Engineer: What surface does this minibinder cover?

Analyst: A largely hydrophobic patch on a DUF4145 domain-containing protein from Micrococcales, formed by helices and an adjoining loop. The structures and binding effects here are computed estimates that only experiments could confirm.

Engineer: The target sequence is MTFGPHPTAWTFALDKRSTHSSIVVTGNESGPIFMTPETVSVHAQTFPRTTSTPANVAALLQLSVDLLETSVIHYEFAALAMEKSLQAVEAALRHRFTAGKNTTYSQLIARFQRETDPESDVVETLTFARELRNMAAHPMTAPAFPIVVTVSSVRRSHDLVAEIFPEL

The 83-residue binder starts as MSPKEEFKEIAKEFLKFLQEFLRELLDSDDLDDEDDDRLDKIFNQIRYEIRQAYLLFLYIGDFGKEEFYNFFEAIFEKIKRFL

Predicted complex (target, then binder):
Amino acid sequence: MTFGPHPTAWTFALDKRSTHSSIVVTGNESGPIFMTPETVSVHAQTFPRTTSTPANVAALLQLSVDLLETSVIHYEFAALAMEKSLQAVEAALRHRFTAGKNTTYSQLIARFQRETDPESDVVETLTFARELRNMAAHPMTAPAFPIVVTVSSVRRSHDLVAEIFPEL
Amino acid sequence: MSPKEEFKEIAKEFLKFLQEFLRELLDSDDLDDEDDDRLDKIFNQIRYEIRQAYLLFLYIGDFGKEEFYNFFEAIFEKIKRFL
């Protein structure tokens, strides 16, 4: 019989590439914070989420965060996290316009621009999301990005979904 | 100078640096046709990764010169491990 806290859940060695990365999450409190599942989780709690976001889109965003948290153990999960977050942006547009698979991403962006008249940087950022999604659709090795760049991309995808489904 | 222009200039600087580094390796007598093909594949993959980085930095929107240099330094470290 065991009494006390649960045994340590993590028995895996950290990926070497994770030890060369940090999240700069502080301005003036304590300096840079190293990436761990806990520090990634705390940082990801700051990403915007709206109650108007459909459950299937929110699930893709949550999967991207879960993959990001796990990437400290297996660095290739960072690339998957980015891919899932980009899929969430596209799914958000499809859901907003009840669009089927025959509607192109470019058509979805054009419709969003026409119907909501967003700030010009939002449309430009959606265009970059589309181009990145197109590149991610091809088999490739994990990119040489610091994980902090991947974390920022997942945050940006949350920002875009919140633009597509704003809080009322 | 815009971040787009800064990235492009640093990318040009990096590619010139990499070409000089690889030329010094190619002056070695131990390089063969398989090594040339491998280097071409590495160089094409690097151009693809630079394009990806460009789009990613534009998507994120809040990175600048230091992040660009860190990316290219990471690329060069990755290349050195292949060689």

Does Gln45Val/Ala74Val hurt binding? Neither original residue, in binder helices 2 and 3, has a steady contact.

Analyst: No, predicted binding is essentially unchanged. Val45 grazes target Thr141, and Val74 grazes target Ala144 and Pro146. The pose shifts, and binder Lys4 loses its salt bridge to target Glu124. Such glancing contacts probably bury little surface.

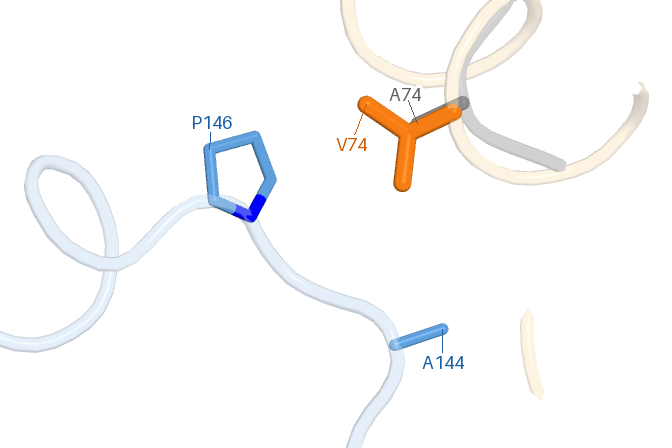
Ala74Val near target Ala144 and Pro146, with the old side chain gray, the new one orange and target residues blue. Each close-up shows one of several predicted models, with close polar atoms joined by dashes; the description keeps to bonds found in a majority of the models.

Engineer: Binder Leu56 sits against target Met82, Leu132, Phe145 and Val149, and Phe63 against Val149. Tyr59 fills a pocket including target Leu86, Phe128 and Leu160, and hydrogen-bonds to Ser157. With Leu56Ile/Tyr59Leu/Phe63Lys, would binding remain the same?

Analyst: No, it is predicted to fall sharply, and no reliable pose emerges. Leucine may underfill the pocket, while lysine brings charge to a nonpolar contact, but their effects can't be separated.

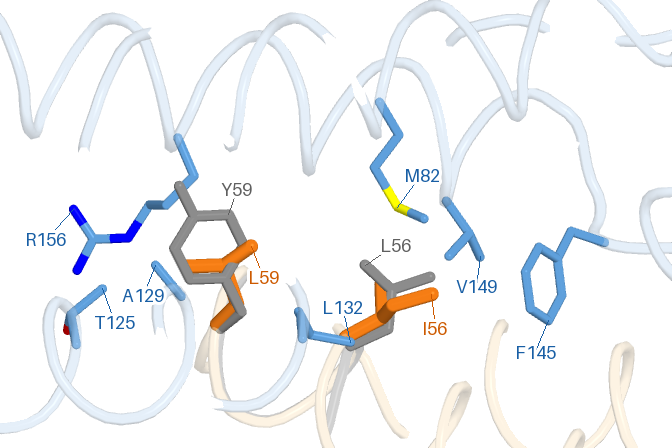
Tyr59Leu and Leu56Ile, with target residues including Leu132, Phe145 and Arg156.

Engineer: Binder Gln52 touches target Met135 and Met140, Phe71 touches Phe145, and Ile75 has no steady partner. Would you estimate that Gln52Lys/Phe71Arg/Ile75Met strengthens, weakens or preserves binding?

Analyst: Weakens, by this estimate. In a shifted pose, Lys52 lies against target Met135 and Phe145, while Arg71 and Met75 make no lasting contact. Losing hydrophobic cover at binder position 71 is a plausible cause.

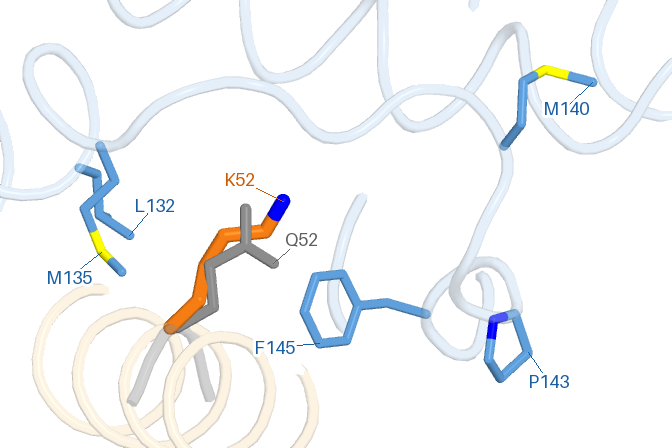
Gln52Lys near target Met135, Met140 and Phe145.

Engineer: Does Gln45Ile/Gln52Ala/Leu56Ala hurt binding? It alters the free Gln45 and shortens two helix 2 side chains that reach target methionines.

Analyst: No, computed binding is about the same. Ile45 finds no partner, Ala52 touches target Met135 and Phe145, and Ala56 keeps only Phe145. The binder shifts, bringing its Glu49 against target Pro143, which may offset the lost packing.

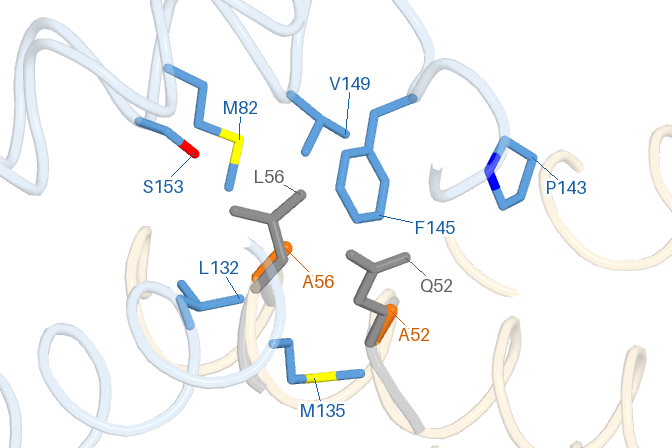
Leu56Ala and Gln52Ala among target residues including Met82, Met135 and Phe145.

Engineer: Binder Leu55 rests on target Glu131, Leu132 and Met135, Leu58 on Phe128, and Tyr59 in its pocket. If Leu55Ile/Leu58Ile/Tyr59Phe were the only difference from the running best, would binding hold?

Analyst: No, the prediction is far worse, with no dependable pose. Isoleucine branches next to the backbone, so two of them may suit this helix and its packing poorly. No single substitution is isolated.

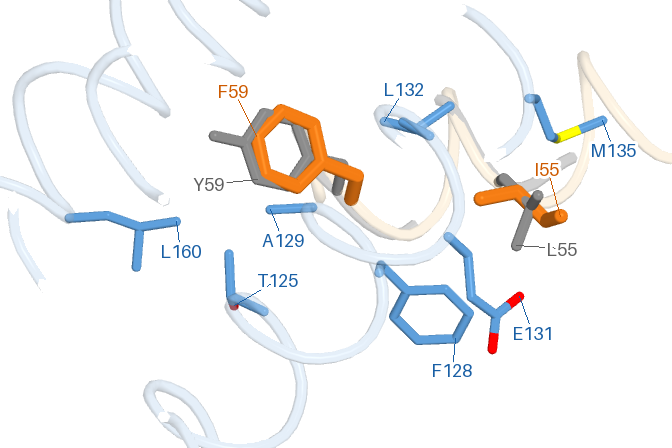
Tyr59Phe and Leu55Ile, with target residues including Phe128, Leu132 and Met135.

Engineer: What is your estimate for Leu55Lys/Ile60Tyr/Phe63Tyr? Binder Leu55 covers target Leu132 and Met135, Ile60 meets Val149, Ser152 and Ser153, and Phe63 also meets Val149.

Analyst: It greatly weakens predicted binding, and the binder can't be placed with confidence. Lysine puts charge near hydrophobic residues, and tyrosine may be too bulky at binder position 60.

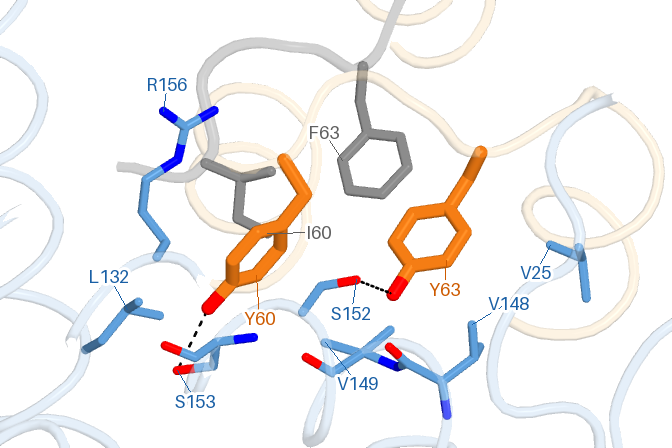
Ile60Tyr and Phe63Tyr, with target residues including Val149, Ser152 and Ser153.

Engineer: Does Leu55Ser/Leu56Pro/Phe63Tyr hurt? Both binder leucines touch target Leu132, and Phe63 reaches Val149 from a loop.

Analyst: Yes, badly, according to the prediction, which offers no trustworthy pose. Proline lacks the backbone NH that a helix needs and probably distorts helix 2, while serine gives up hydrophobic bulk.

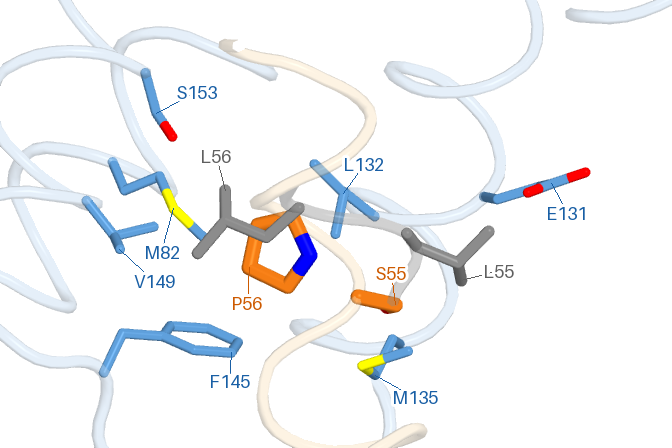
Leu56Pro and Leu55Ser, with target residues including Leu132, Met135 and Phe145.

Engineer: Binder Leu56 and Phe71 share target Phe145, and Leu58 touches Phe128. Would binding stay the same with Leu56Met/Leu58Trp/Phe71Asn?

Analyst: No, modelled binding drops steeply and the pose is uncertain. Tryptophan may crowd its site, and asparagine is a small, polar replacement for a ring that lay against another ring.

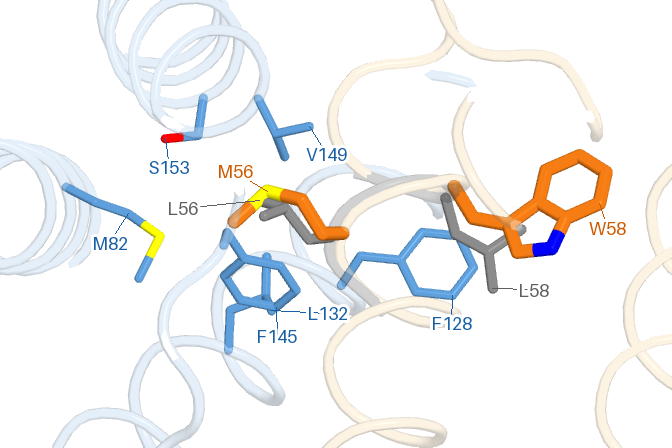
Leu56Met and Leu58Trp, with target residues including Phe128, Leu132 and Phe145.

Engineer: Binder Glu49 only brushes target Thr141 and Ala144, Tyr59 occupies the pocket, and Ile60 adjoins Val149. Does Glu49Lys/Tyr59Gln/Ile60Val strengthen, weaken or preserve binding?

Analyst: Weakens it greatly, by this estimate, again without a credible pose. A flexible, polar glutamine seems ill suited to a mostly nonpolar pocket, though the charge reversal and smaller valine could contribute.

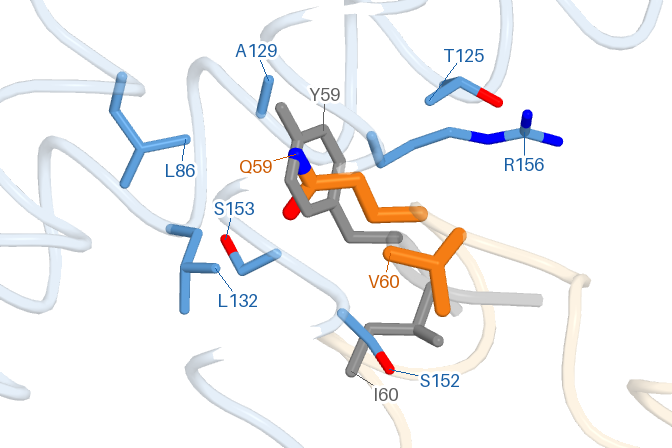
Tyr59Gln and Ile60Val, with target residues including Leu86, Leu132 and Ser153.

Engineer: Does Lys4Tyr/Ala53Tyr/Phe63Tyr hurt? Binder Lys4 pairs with target Glu124, Ala53 touches Phe145, and Phe63 touches Val149.

Analyst: Yes, it hurts predicted binding. Tyr4 has no partner. Tyr53 meets target Phe145 and Pro146 and hydrogen-bonds to the Ala144 backbone. Tyr63 lies along target Ser152, Arg155 and Arg156 and hydrogen-bonds to Asp159. But the pose moves, and binder Tyr48 and Arg51 leave target Met135, so the new contacts may cost more than they add.

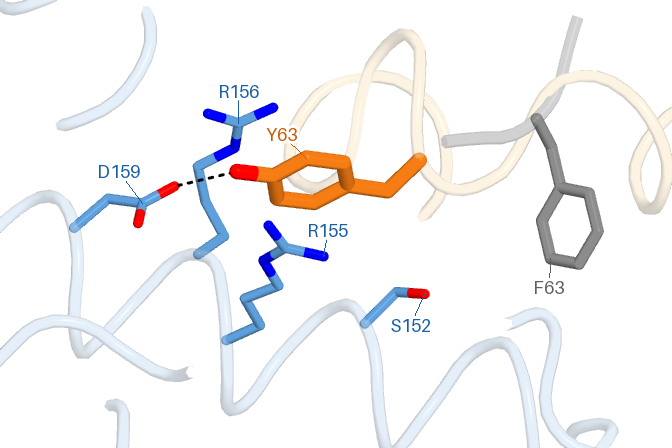
Phe63Tyr with target Ser152, Arg155, Arg156 and Asp159, the old binder overlaid on the new pose.

Engineer: Binder Tyr59 gives its hydroxyl to target Ser157, Asn70 has no steady contact, and Phe71 rests on Phe145. With Tyr59Phe/Asn70Leu/Phe71Met, would binding remain the same?

Analyst: No, it is predicted to increase, making this the running best. Phe59 loses the Ser157 bond but keeps the pocket packing and its backbone hydrogen bond to target Arg156. Leu70 gains target Pro146, and Met71 spans Phe145 and Val149. The pose shifts, breaking the Lys4 salt bridge and bringing binder Arg81 near the like-charged target Arg17. Broader hydrophobic coverage may explain the gain. It also casts suspicion on the isoleucines in the earlier Tyr59Phe variant.

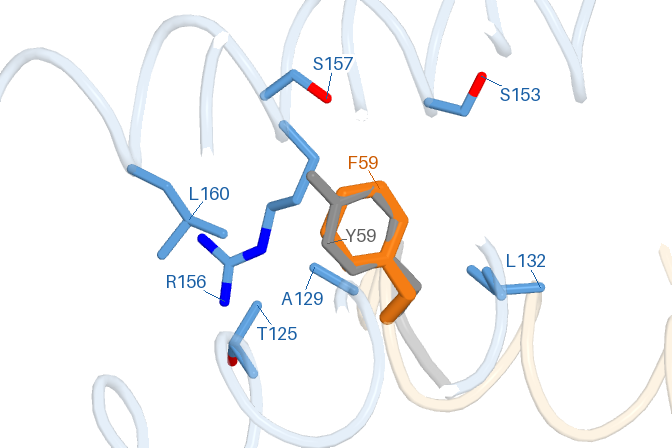
Tyr59Phe among target residues including Leu132, Arg156, Ser157 and Leu160.

Engineer: Binder Ala53 now just grazes target Phe145, Met71 covers Phe145 and Val149, and Arg81 faces Arg17. What is your estimate for Ala53Gly/Met71Arg/Arg81Phe?

Analyst: Predicted binding is much weaker, with no convincing pose. Any relief of charge repulsion is probably outweighed by arginine at a hydrophobic site, glycine loosening helix 2, or both.

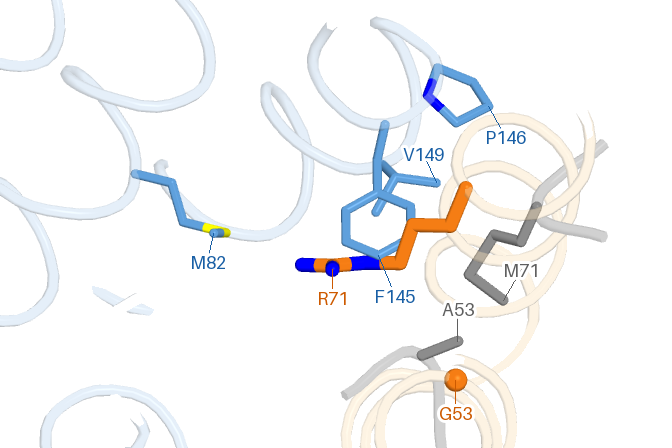
Met71Arg and Ala53Gly, overlaid on the earlier pose, with target Met82, Phe145, Pro146 and Val149.

Engineer: Does Gln45Ile/Ala53Asn hurt? Binder Gln45 skims target His138, and Ala53 skims Phe145.

Analyst: No, it helps in the prediction and becomes the running best. Ile45 settles against target Thr141, while Asn53 has no steady contact. Binder Glu49 gains a hydrogen bond to Thr141, Tyr48 reaches target Pro139, and Phe63 reaches Val148. A closer fit to the target loop seems likely, though Gln45Ile brought no evident gain in its earlier combination.

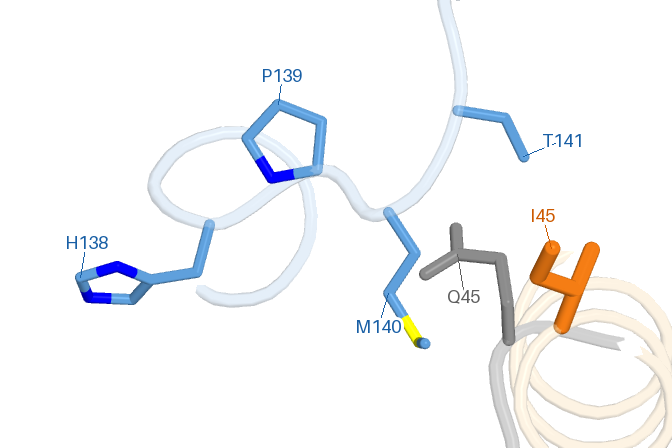
Gln45Ile beside target His138, Pro139, Met140 and Thr141.

Engineer: Binder Glu49 holds that Thr141 bond, and Leu56 touches target Leu132, Phe145 and Val149. Would Glu49Gln/Leu56Asn leave binding the same?

Analyst: No, computed binding falls a long way. Gln49 moves to target Pro143 and hydrogen-bonds to the Ala144 backbone. Asn56 keeps those three neighbours and hydrogen-bonds to target Ser153. The pose shifts, and binder Ile45 and Tyr48 lose target Thr141 and Met135 respectively. Burying an amide among nonpolar groups may be costly.

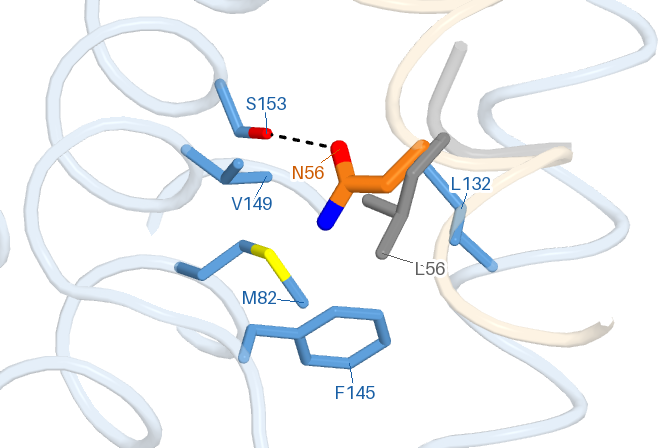
Leu56Asn among target Met82, Leu132, Phe145, Val149 and Ser153.

Engineer: What is your estimate for Glu5Asp/Asp30Asn/Glu49Gln? Of these binder residues, only Glu49 has a steady partner, target Thr141.

Analyst: It weakens binding greatly, by this estimate. Asp5 and Asn30 stay clear of the target, and Gln49 merely brushes target Ala144. Binder Tyr48 loses target Pro139 and Met140, and Arg51 loses its salt bridge to Glu131. Glu49Gln is the suspect common to both variants, though it never appears alone.

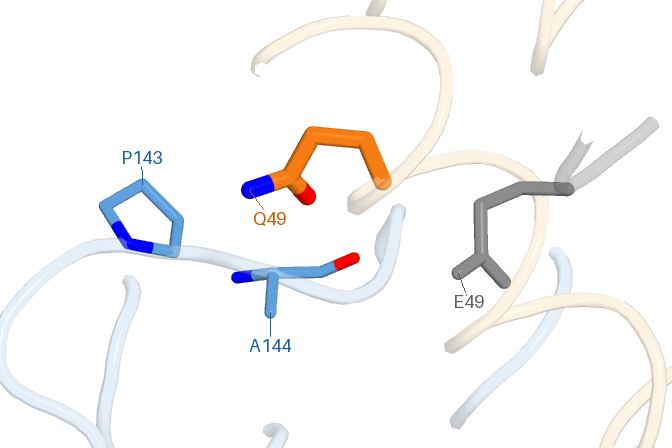
Glu49Gln with target Pro143 and Ala144, the old binder overlaid on the new pose.

Engineer: Does Leu25Val/Glu49Asp/Arg51Lys hurt? Binder Leu25 has no steady contact, Glu49 bonds to target Thr141, and Arg51 pairs with Glu131 while touching Met135.

Analyst: No, predicted binding is essentially unchanged, so the running best stays. Val25 and Asp49 have no lasting contacts, and Lys51 keeps only target Met135. Neither the Thr141 bond nor the salt bridge looks essential. Negative charge at binder position 49 may matter more, though the contacts don't show why.

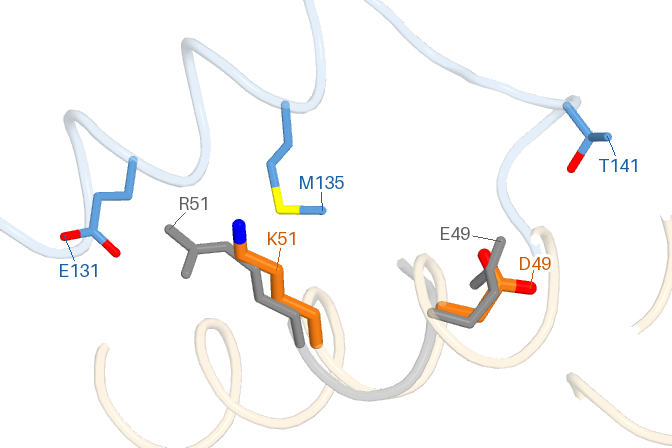
Arg51Lys and Glu49Asp with target Glu131, Met135 and Thr141.

Engineer: Which design is best overall?

Analyst: The one carrying Gln45Ile/Ala53Asn/Tyr59Phe/Asn70Leu/Phe71Met, predicted to bind far better than the start, with a confidently modelled interface. Its sequence is MSPKEEFKEIAKEFLKFLQEFLRELLDSDDLDDEDDDRLDKIFNIIRYEIRQNYLLFLFIGDFGKEEFYLMFEAIFEKIKRFL

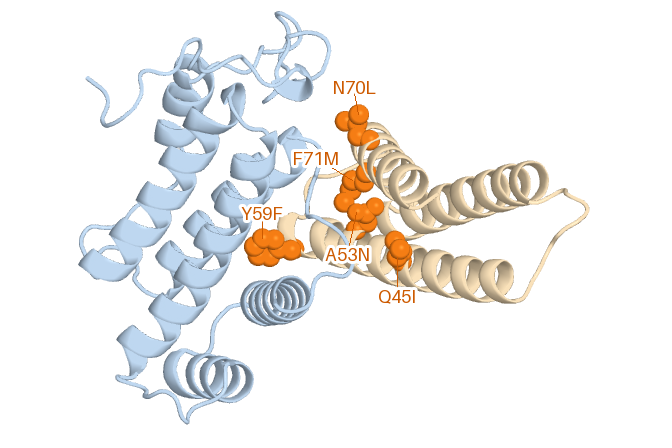
The final complex, with the target pale blue, the binder pale orange and side chains that differ from the start as orange spheres.

Engineer: What does this target want from a binder?

Analyst: The predictions favor a hydrophobic helix face with an aromatic ring at binder position 59, in the pocket lined by target Leu86, Phe128, Leu132 and Leu160. The ring needs no hydroxyl. Leu55, Leu58 and Ile60 flank it, and every variant altering them fares far worse, always alongside other substitutions. Nonpolar side chains at binder positions 56, 63, 70 and 71 suit the target stretch from Phe145 to Val149, with alanine tolerated at 56 in one combination.

Along target Met135 to Thr141, they favor binder Ile45, Tyr48 and an acidic residue at 49. Binder Arg51 and Asp62 add salt bridges to target Glu131 and Arg155. They disfavor variants with leucine or glutamine at binder position 59, polar or charged residues at 55 or 71, proline or glycine in helix 2, and new hydrogen bonds that come at the cost of packing against target Met135.